Scientist: The target is a YqcC-like domain-containing protein from Halomonadaceae: MNQRTRLSDALTRLEAAMRAADIWGQPTPSPQAFASLEPFALDSMEMAQWLRFVFVARLRTMLASAQPLPQGSSVAAAAEVYLPQMSMGARLPVIEVLREIDLILNDEDGTPALH

The starting binder is an antibody Fv: VH: QVQLQQSDAELVKPGASVKISCKASGYTFTVLDMHWVKQKPEQGLEWIGYIIPYYGNTKYNEKFKGKATLTADKSSSTAYMQLNSLTSEDSAVYFCKMQRFGYWGQGTTLTVSS VL: DIVMTQSQKFMSTSLGNRVSVTCKASQNINGYLAWFQQKPGQSPKTLIYSASYRASGVPDRFTGSGSGTDFTLTINNVQSEDLAEYFCQQGYLLPWTFGGGTKLEIK

Modelled complex:
Amino acid sequence: MNQRTRLSDALTRLEAAMRAADIWGQPTPSPQAFASLEPFALDSMEMAQWLRFVFVARLRTMLASAQPLPQGSSVAAAAEVYLPQMSMGARLPVIEVLREIDLILNDEDGTPALH
Amino acid sequence: QVQLQQSDAELVKPGASVKISCKASGYTFTVLDMHWVKQKPEQGLEWIGYIIPYYGNTKYNEKFKGKATLTADKSSSTAYMQLNSLTSEDSAVYFCKMQRFGYWGQGTTLTVSS
Amino acid sequence: DIVMTQSQKFMSTSLGNRVSVTCKASQNINGYLAWFQQKPGQSPKTLIYSASYRASGVPDRFTGSGSGTDFTLTINNVQSEDLAEYFCQQGYLLPWTFGGGTKLEIK
């Protein structure tokens, strides 16, 4: 599968994992929160809000257009630090899909993974 | 609050290697990529590459493959750039930079002189 | 590689004037453009990212505009501390590339 198809499938699985962890249902951030200059907008929204309304939303928009995908992704690292620990038991599947997404985005030459 | 502190200026001979450090504070080192940029007087700025400290993987500008090697030490929150087989063309100021548009380190001057 | 061109290497102005620094990309970069200020002996400082958003702590007399391939940094009411070199950078496609810089001087 090519990078974009692998990413689309992984985003679907990320949403499913977040729903299973009961962290997909988030209030929409304020317009001011989207203007944050801080990494992951941590001064103005929660990590689960950022994952849904910024990360997933942005990547789905990029997939729907001809825009290049982001480089240098370490969102799994941020999730390990900033996701609430109260998501016990379901937290790990979210982190595992985020690691997969990071690897897809960080593919050195954009070539799909073999097999 | 975010601070990138680079190692001191280096004076080295042609053919040597040098390792420049960039110690990060004020944020969690593993959550953001670290970039390196070369600046020569009158020749401008060139992006060298980045490292993702969480994974250890790198990407390089093709012009710097074989010249630069990027590493990171998560336990000390420090990124490194090694430059090999130095020539006078490598004399420059080298910056670490958080993300593609983020904060810059203070710079490390490298002088390669016979 | 995407070539970033700053056609004016030097610009001269007087305090209080308005100046515009231009940057042209060799292809559409979809607004993924930053402007940096570098004062002599200092590291660069991010002024504008994503073409038009000011970085934290940057005075509002600095504005970024443009789209597609043509971008402009405008400095209104030029102050003495604005005497610096200004660079653009694209962040659309690897490798990231920079403009050649524009030095702002006062007559």

H: and L: mark its heavy and light chains, each numbered sequentially, and target residues have no prefix. Where does it sit?

Colleague: All structures and binding outcomes here are computed, not measured. CDR-H2 meets the target's Q71–S74 loop and helical residues including E80, R99 and D102. CDR-H1 covers a hydrophobic patch around P39, F40 and Y82, while the light chain touches L37, P68 and Q71.

Scientist: In CDR-L1, L:N30 grazes Q67 and L:Y32 grazes M62. What consequence do L:N30→R and L:Y32→M have for binding?

Colleague: Predicted binding becomes much weaker, so the starting design stays. The variant has no reliable pose, which such faint original contacts don't explain.

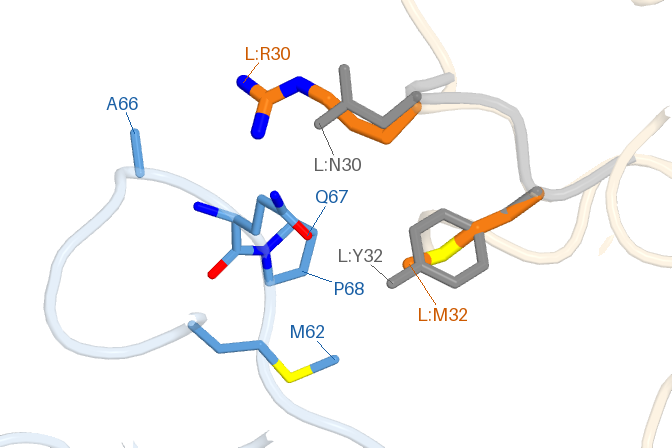
L:N30→R and L:Y32→M are overlaid on the earlier pose, with old side chains gray, new ones orange, and target M62, Q67 and P68 blue. Here and below, any dashes link polar atoms that lie close in one sampled model; the text follows the consensus of the predictions, so the two can differ.

Scientist: In CDR-H2, H:Y50 lies against Q71 and G72, hydrogen-bonding to Q71 and the G72 backbone. H:Y55 rests on D102 and hydrogen-bonds to it. Should a variant with H:Y50→W and H:Y55→Q keep, gain or lose binding?

Colleague: It is expected to lose a great deal, so both tyrosines stay. No dependable pose emerges. Bulkier tryptophan and flexible glutamine may not reproduce the tyrosines' hydrogen bonds, though either swap could be responsible.

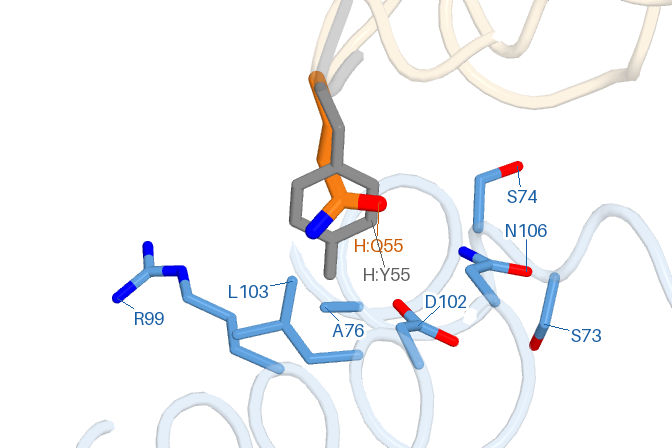
H:Y55→Q is overlaid on the earlier pose beside target R99, D102 and L103.

Scientist: In CDR-H1, H:L32 sits against P39 and F40, and H:D33 brushes G72. Are H:L32→F and H:D33→N harmful or helpful?

Colleague: Helpful, the predictions say, and both carry forward. H:F32 covers the same residues, while H:N33 hydrogen-bonds to the G72 backbone. H:Y55 gains contact with R99, though H:V31 loses A77 and H:Y50 its bond to Q71. A ring may suit the proline and phenylalanine, and asparagine can donate a hydrogen bond where aspartate cannot. Either could explain the gain.

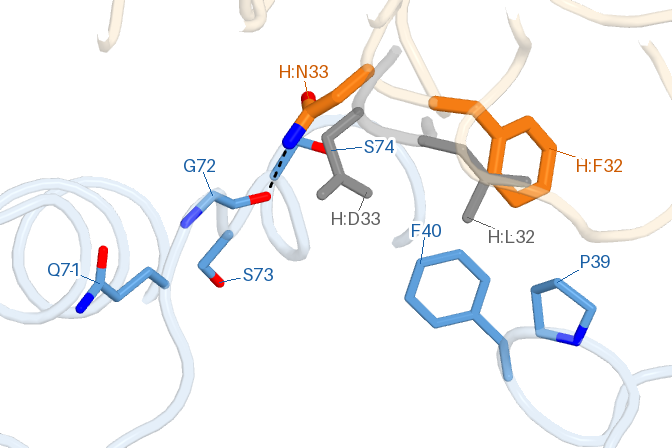
H:L32→F and H:D33→N appear with target P39, F40 and G72.

Scientist: In CDR-H2, H:I52 contacts G72 and N106, while H:Y55 lies against R99 and bonds to D102. Do H:I52→L and H:Y55→F enhance binding?

Colleague: No, they sharply reduce predicted binding and are dropped. The pose becomes uncertain. Phenylalanine lacks the hydroxyl for D102, and leucine's different branching may fit the loop poorly.

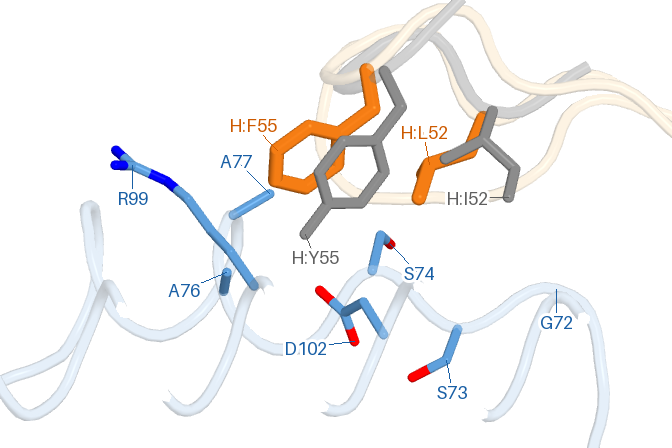
H:I52→L and H:Y55→F are overlaid on the earlier pose near target G72, R99 and D102.

Scientist: H:Q99 in CDR-H3 skims G72, and L:L94 in CDR-L3 leans on Q71. Tell me what H:Q99→E and L:L94→N do to affinity.

Colleague: They raise predicted affinity, giving the best design so far. H:E99 only grazes A113, and L:N94 only grazes D109. Elsewhere, H:Y50 regains its Q71 bond and H:R100 bonds to the backbones of L37 and H115, while H:F32 loses F40 and L:Y49 loses L37. The benefit may be indirect, and neither swap can take sole credit.

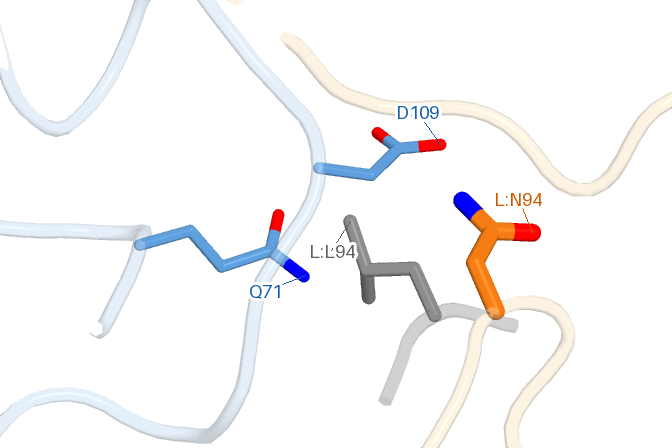
L:L94→N appears with target Q71 and D109.

Scientist: Besides those backbone bonds, H:R100 in CDR-H3 touches P39. H:Y55 contacts R99 and L103 and still bonds to D102. Is binding gained or reduced with H:Y55→F and H:R100→L?

Colleague: Greatly reduced in the prediction, so neither is kept. There is no trustworthy pose, but both swaps remove hydrogen-bonding groups, a plausible cost.

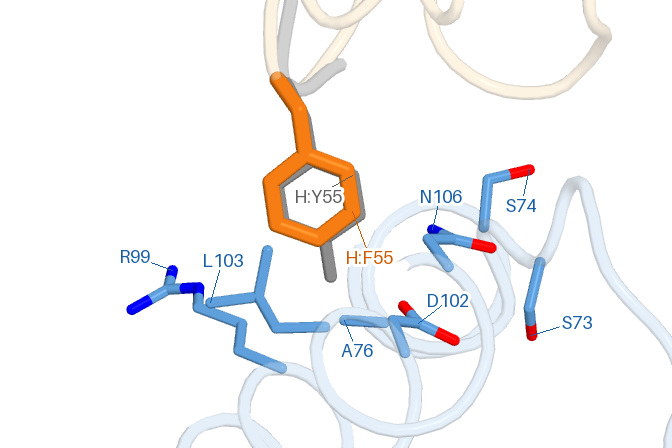
H:Y55→F is overlaid on the earlier pose among target R99, D102 and L103.

Scientist: H:V31 in CDR-H1 nestles against F40, A77 and A78, its backbone bonding to S74. L:W96 in CDR-L3 brushes Q71. What follows from H:V31→G and L:W96→G?

Colleague: Modelled binding becomes far weaker, and both are discarded. The variant finds no convincing placement. Glycine strips away both side chains and may loosen the loops too.

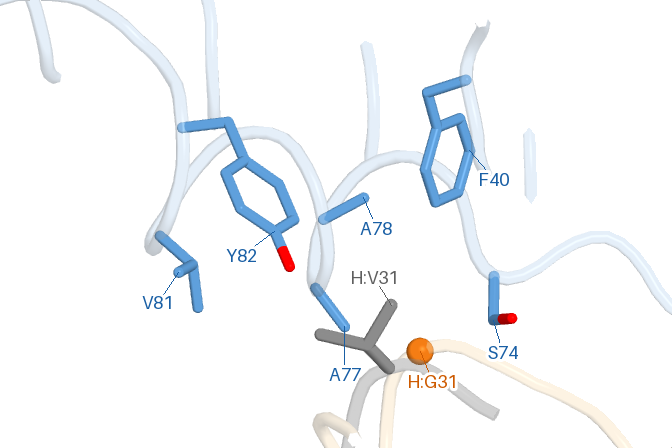
H:V31→G appears with target F40, S74, A77 and A78.

Scientist: H:Y50 bonds to Q71 and the G72 backbone, while L:R54 in CDR-L2 hardly reaches L37. Would you expect H:Y50→F with L:R54→S to keep, gain or lose binding?

Colleague: I'd expect a loss, so the best design so far stands. H:F50 still touches G72 but makes no hydrogen bonds, and L:S54 has no lasting contact. H:K59 loses a salt bridge to D109 and H:R100 its backbone bonds, although packing is gained at F40 and P68. The missing hydroxyl is a likely contributor, but it isn't tested alone.

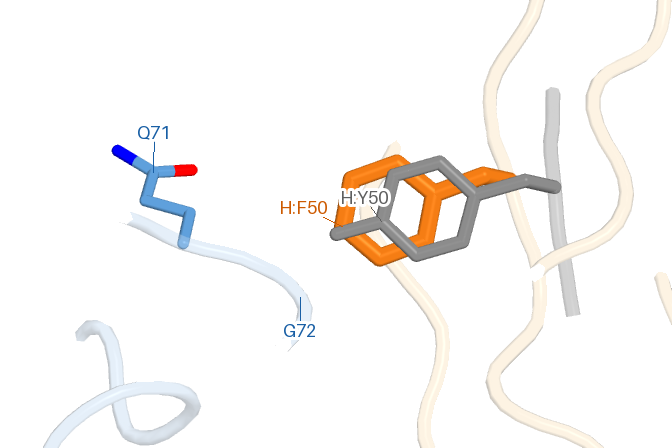
H:Y50→F appears with target Q71 and G72.

Scientist: H:Y50 holds that same loop, and L:Y92 in CDR-L3 rests on T111. Do H:Y50→I and L:Y92→N harm or help?

Colleague: They harm predicted binding severely and aren't retained. The binder adopts a different pose, with H:I50 against V81 and L:N92 against Q85. Removing both tyrosines may leave too little to favor the earlier placement.

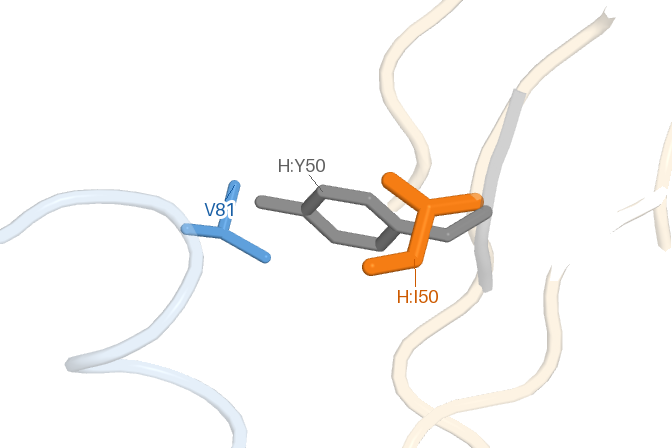
H:Y50→I appears by target V81, with the old binder overlaid on the new pose.

Scientist: H:V31 sits among F40, A77 and A78, and H:I52 touches G72 and N106. Does a variant with H:V31→F and H:I52→S bind better?

Colleague: No, it is predicted to bind far worse and is set aside. H:F31 keeps the patch and reaches Y82 but loses the backbone bond to S74, which H:S52 merely skims. The pose shifts, and H:N33 and H:Y50 let go of G72. Extra bulk at H:31 or lost support at H:52 could displace the binder.

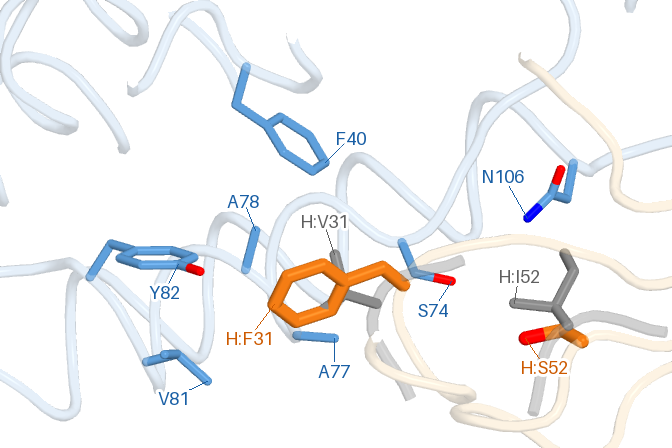
H:V31→F and H:I52→S appear with target F40, S74, Y82 and N106.

Scientist: H:Y50 grips Q71 and G72, and L:Y53 in CDR-L2 lies against L37. What do H:Y50→N and L:Y53→K do to affinity?

Colleague: They lower computed affinity, so the tyrosines remain. L:K53 still touches L37, but H:N50 makes no stable contact and H:R100 loses its L37 bond. Asparagine is polar but probably too short to reach the loop.

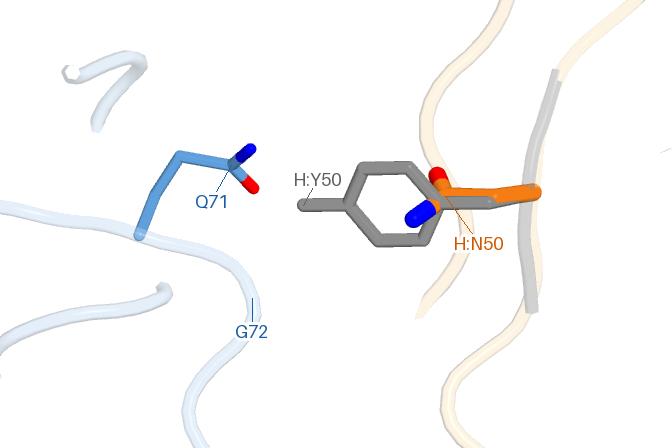
H:Y50→N appears with target Q71 and G72.

Scientist: H:I52 rests on G72 and N106, and L:G91 in CDR-L3 just reaches P112. Do we gain or lose binding with H:I52→D and L:G91→D?

Colleague: A large loss is predicted, and neither carries forward. No clear pose forms. Burying carboxylates is costly, and the site already holds acidic D102, E108 and D109, so charge may be the problem.

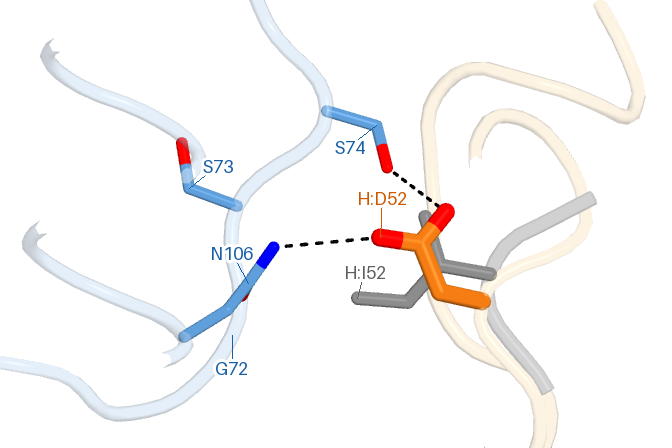
H:I52→D appears with target G72, S74 and N106.

Scientist: L:G91 has only that faint contact with P112. Is L:G91→Q alone harmful or helpful?

Colleague: Helpful, by prediction, and it joins the best design so far. L:Q91 settles against P112, probably filling space that glycine leaves empty. Elsewhere, H:T28 gains V81, H:V31 gains Y82 and H:F32 regains F40, while H:R100 loses P39 and L:Y53 loses L37.

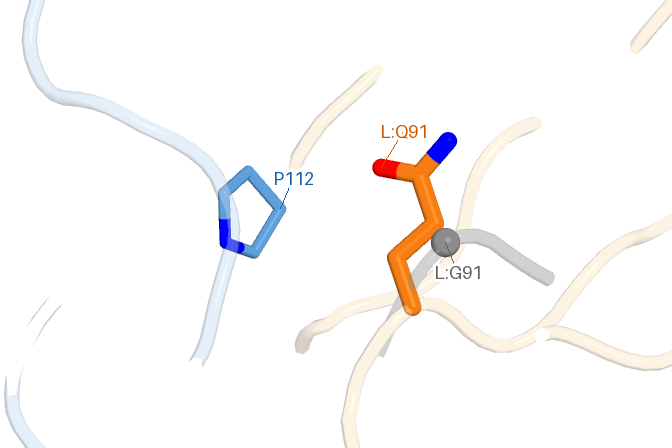
L:G91→Q appears with target P112.

Scientist: H:F32 in CDR-H1 now contacts P39, F40 and H115. Does H:F32→P enhance binding?

Colleague: No, it reduces modelled binding, so phenylalanine stays. H:P32 has no persistent contact, H:V31 loses Y82, and H:E99 loses its packing against H115, though H:I52 picks up N106. Proline probably lacks the reach for this patch and may also distort the loop.

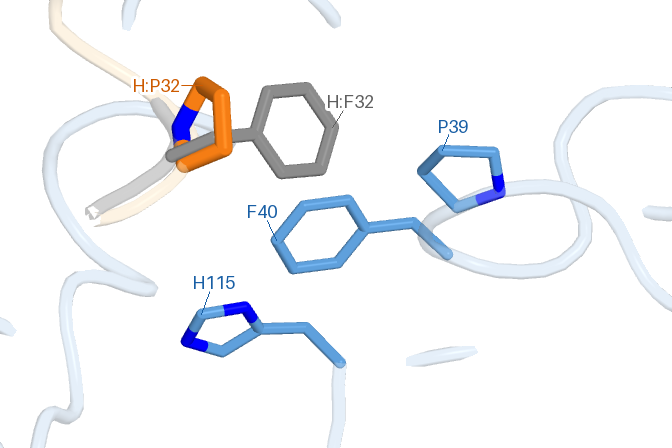
H:F32→P appears with target P39, F40 and H115.

Scientist: H:T28 in CDR-H1 touches V81, and L:Y32 in CDR-L1 now lies across T111 and P112. How do H:T28→H and L:Y32→R affect binding?

Colleague: Predicted binding becomes weaker, and neither is adopted. H:H28 touches both V81 and Y82, but L:R32 only grazes P112. H:F32 loses H115, H:Y55 loses S74, and H:K59 loses a bond to Q71. The missing light-chain ring may matter, though this pair can't establish that.

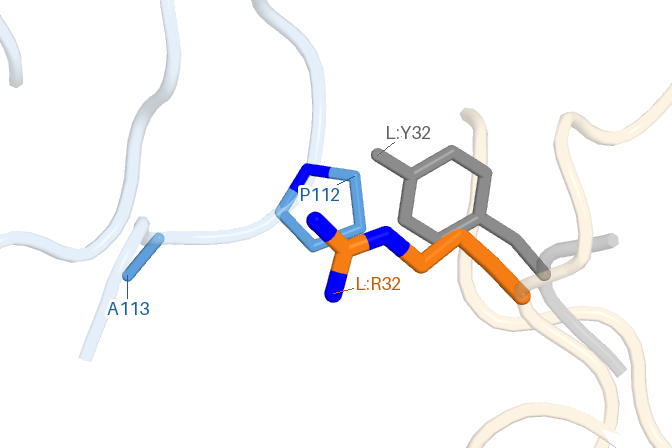
L:Y32→R appears by target P112 and A113, with the old binder overlaid on the new pose.

Scientist: With L:Y32 back on T111 and P112, is L:Y32→R alone expected to keep, gain or lose binding?

Colleague: It is expected to lose binding, so tyrosine stays. L:R32 contacts P112 but not T111. Heavy-chain contacts form with N106 and E38, but H:T28 loses V81, H:V31 loses Y82 and H:K59 loses Q71. A flat ring probably covers this stretch better than a flexible, charged chain. This swap could account for the previous loss, leaving the effect of H:T28→H unresolved.

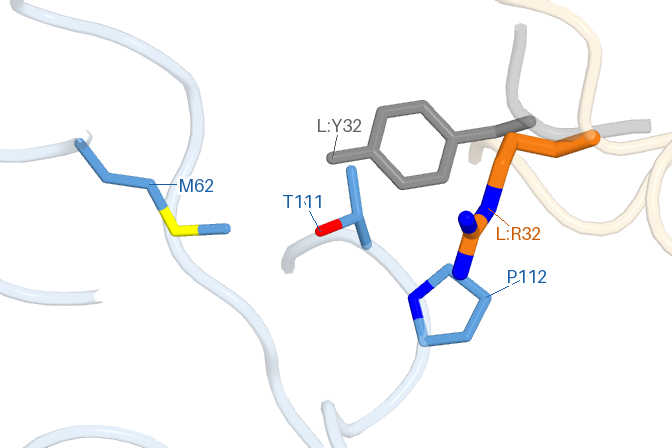
L:Y32→R appears with target M62, T111 and P112.

Scientist: Which design is best overall?

Colleague: The one carrying H:L32→F, H:D33→N, H:Q99→E, L:G91→Q and L:L94→N, which has a confidently modelled interface and far better predicted binding than the start: VH: QVQLQQSDAELVKPGASVKISCKASGYTFTVFNMHWVKQKPEQGLEWIGYIIPYYGNTKYNEKFKGKATLTADKSSSTAYMQLNSLTSEDSAVYFCKMERFGYWGQGTTLTVSS VL: DIVMTQSQKFMSTSLGNRVSVTCKASQNINGYLAWFQQKPGQSPKTLIYSASYRASGVPDRFTGSGSGTDFTLTINNVQSEDLAEYFCQQQYLNPWTFGGGTKLEIK

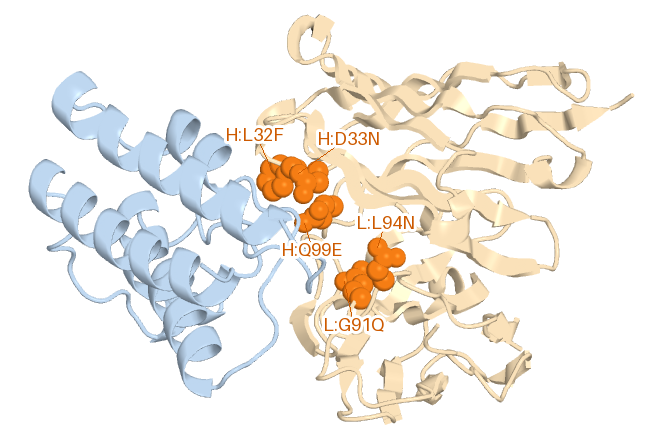
The final complex shows the target in pale blue, the binder in pale orange and the changed side chains as orange spheres.

Scientist: What does this target want from a binder?

Colleague: The predictions favor hydrogen bonds to the Q71–S74 loop from the H:N33 amide, the H:Y50 hydroxyl and the H:V31 backbone, with branched, hydrophobic H:I52 alongside. Tyrosines suit the charged helical surface, where H:Y54 bonds to E80 and R99 and H:Y55 to D102. Nearby, H:K59 pairs with D109, though it and H:Y54 are never varied.

They also favor compact H:V31 and aromatic H:F32 on the F40 patch, and L:Y32, L:Q91 and L:W96 packed around P112. Long, charged H:E99 and H:R100 meet H115.

They argue against replacing H:Y50, H:I52 or H:Y55, even conservatively, and against glycine or a bulky ring at H:31, although that evidence comes entirely from paired swaps. The single swaps give the clearest preferences: glutamine over glycine at L:91, phenylalanine over proline at H:32, and tyrosine over arginine at L:32.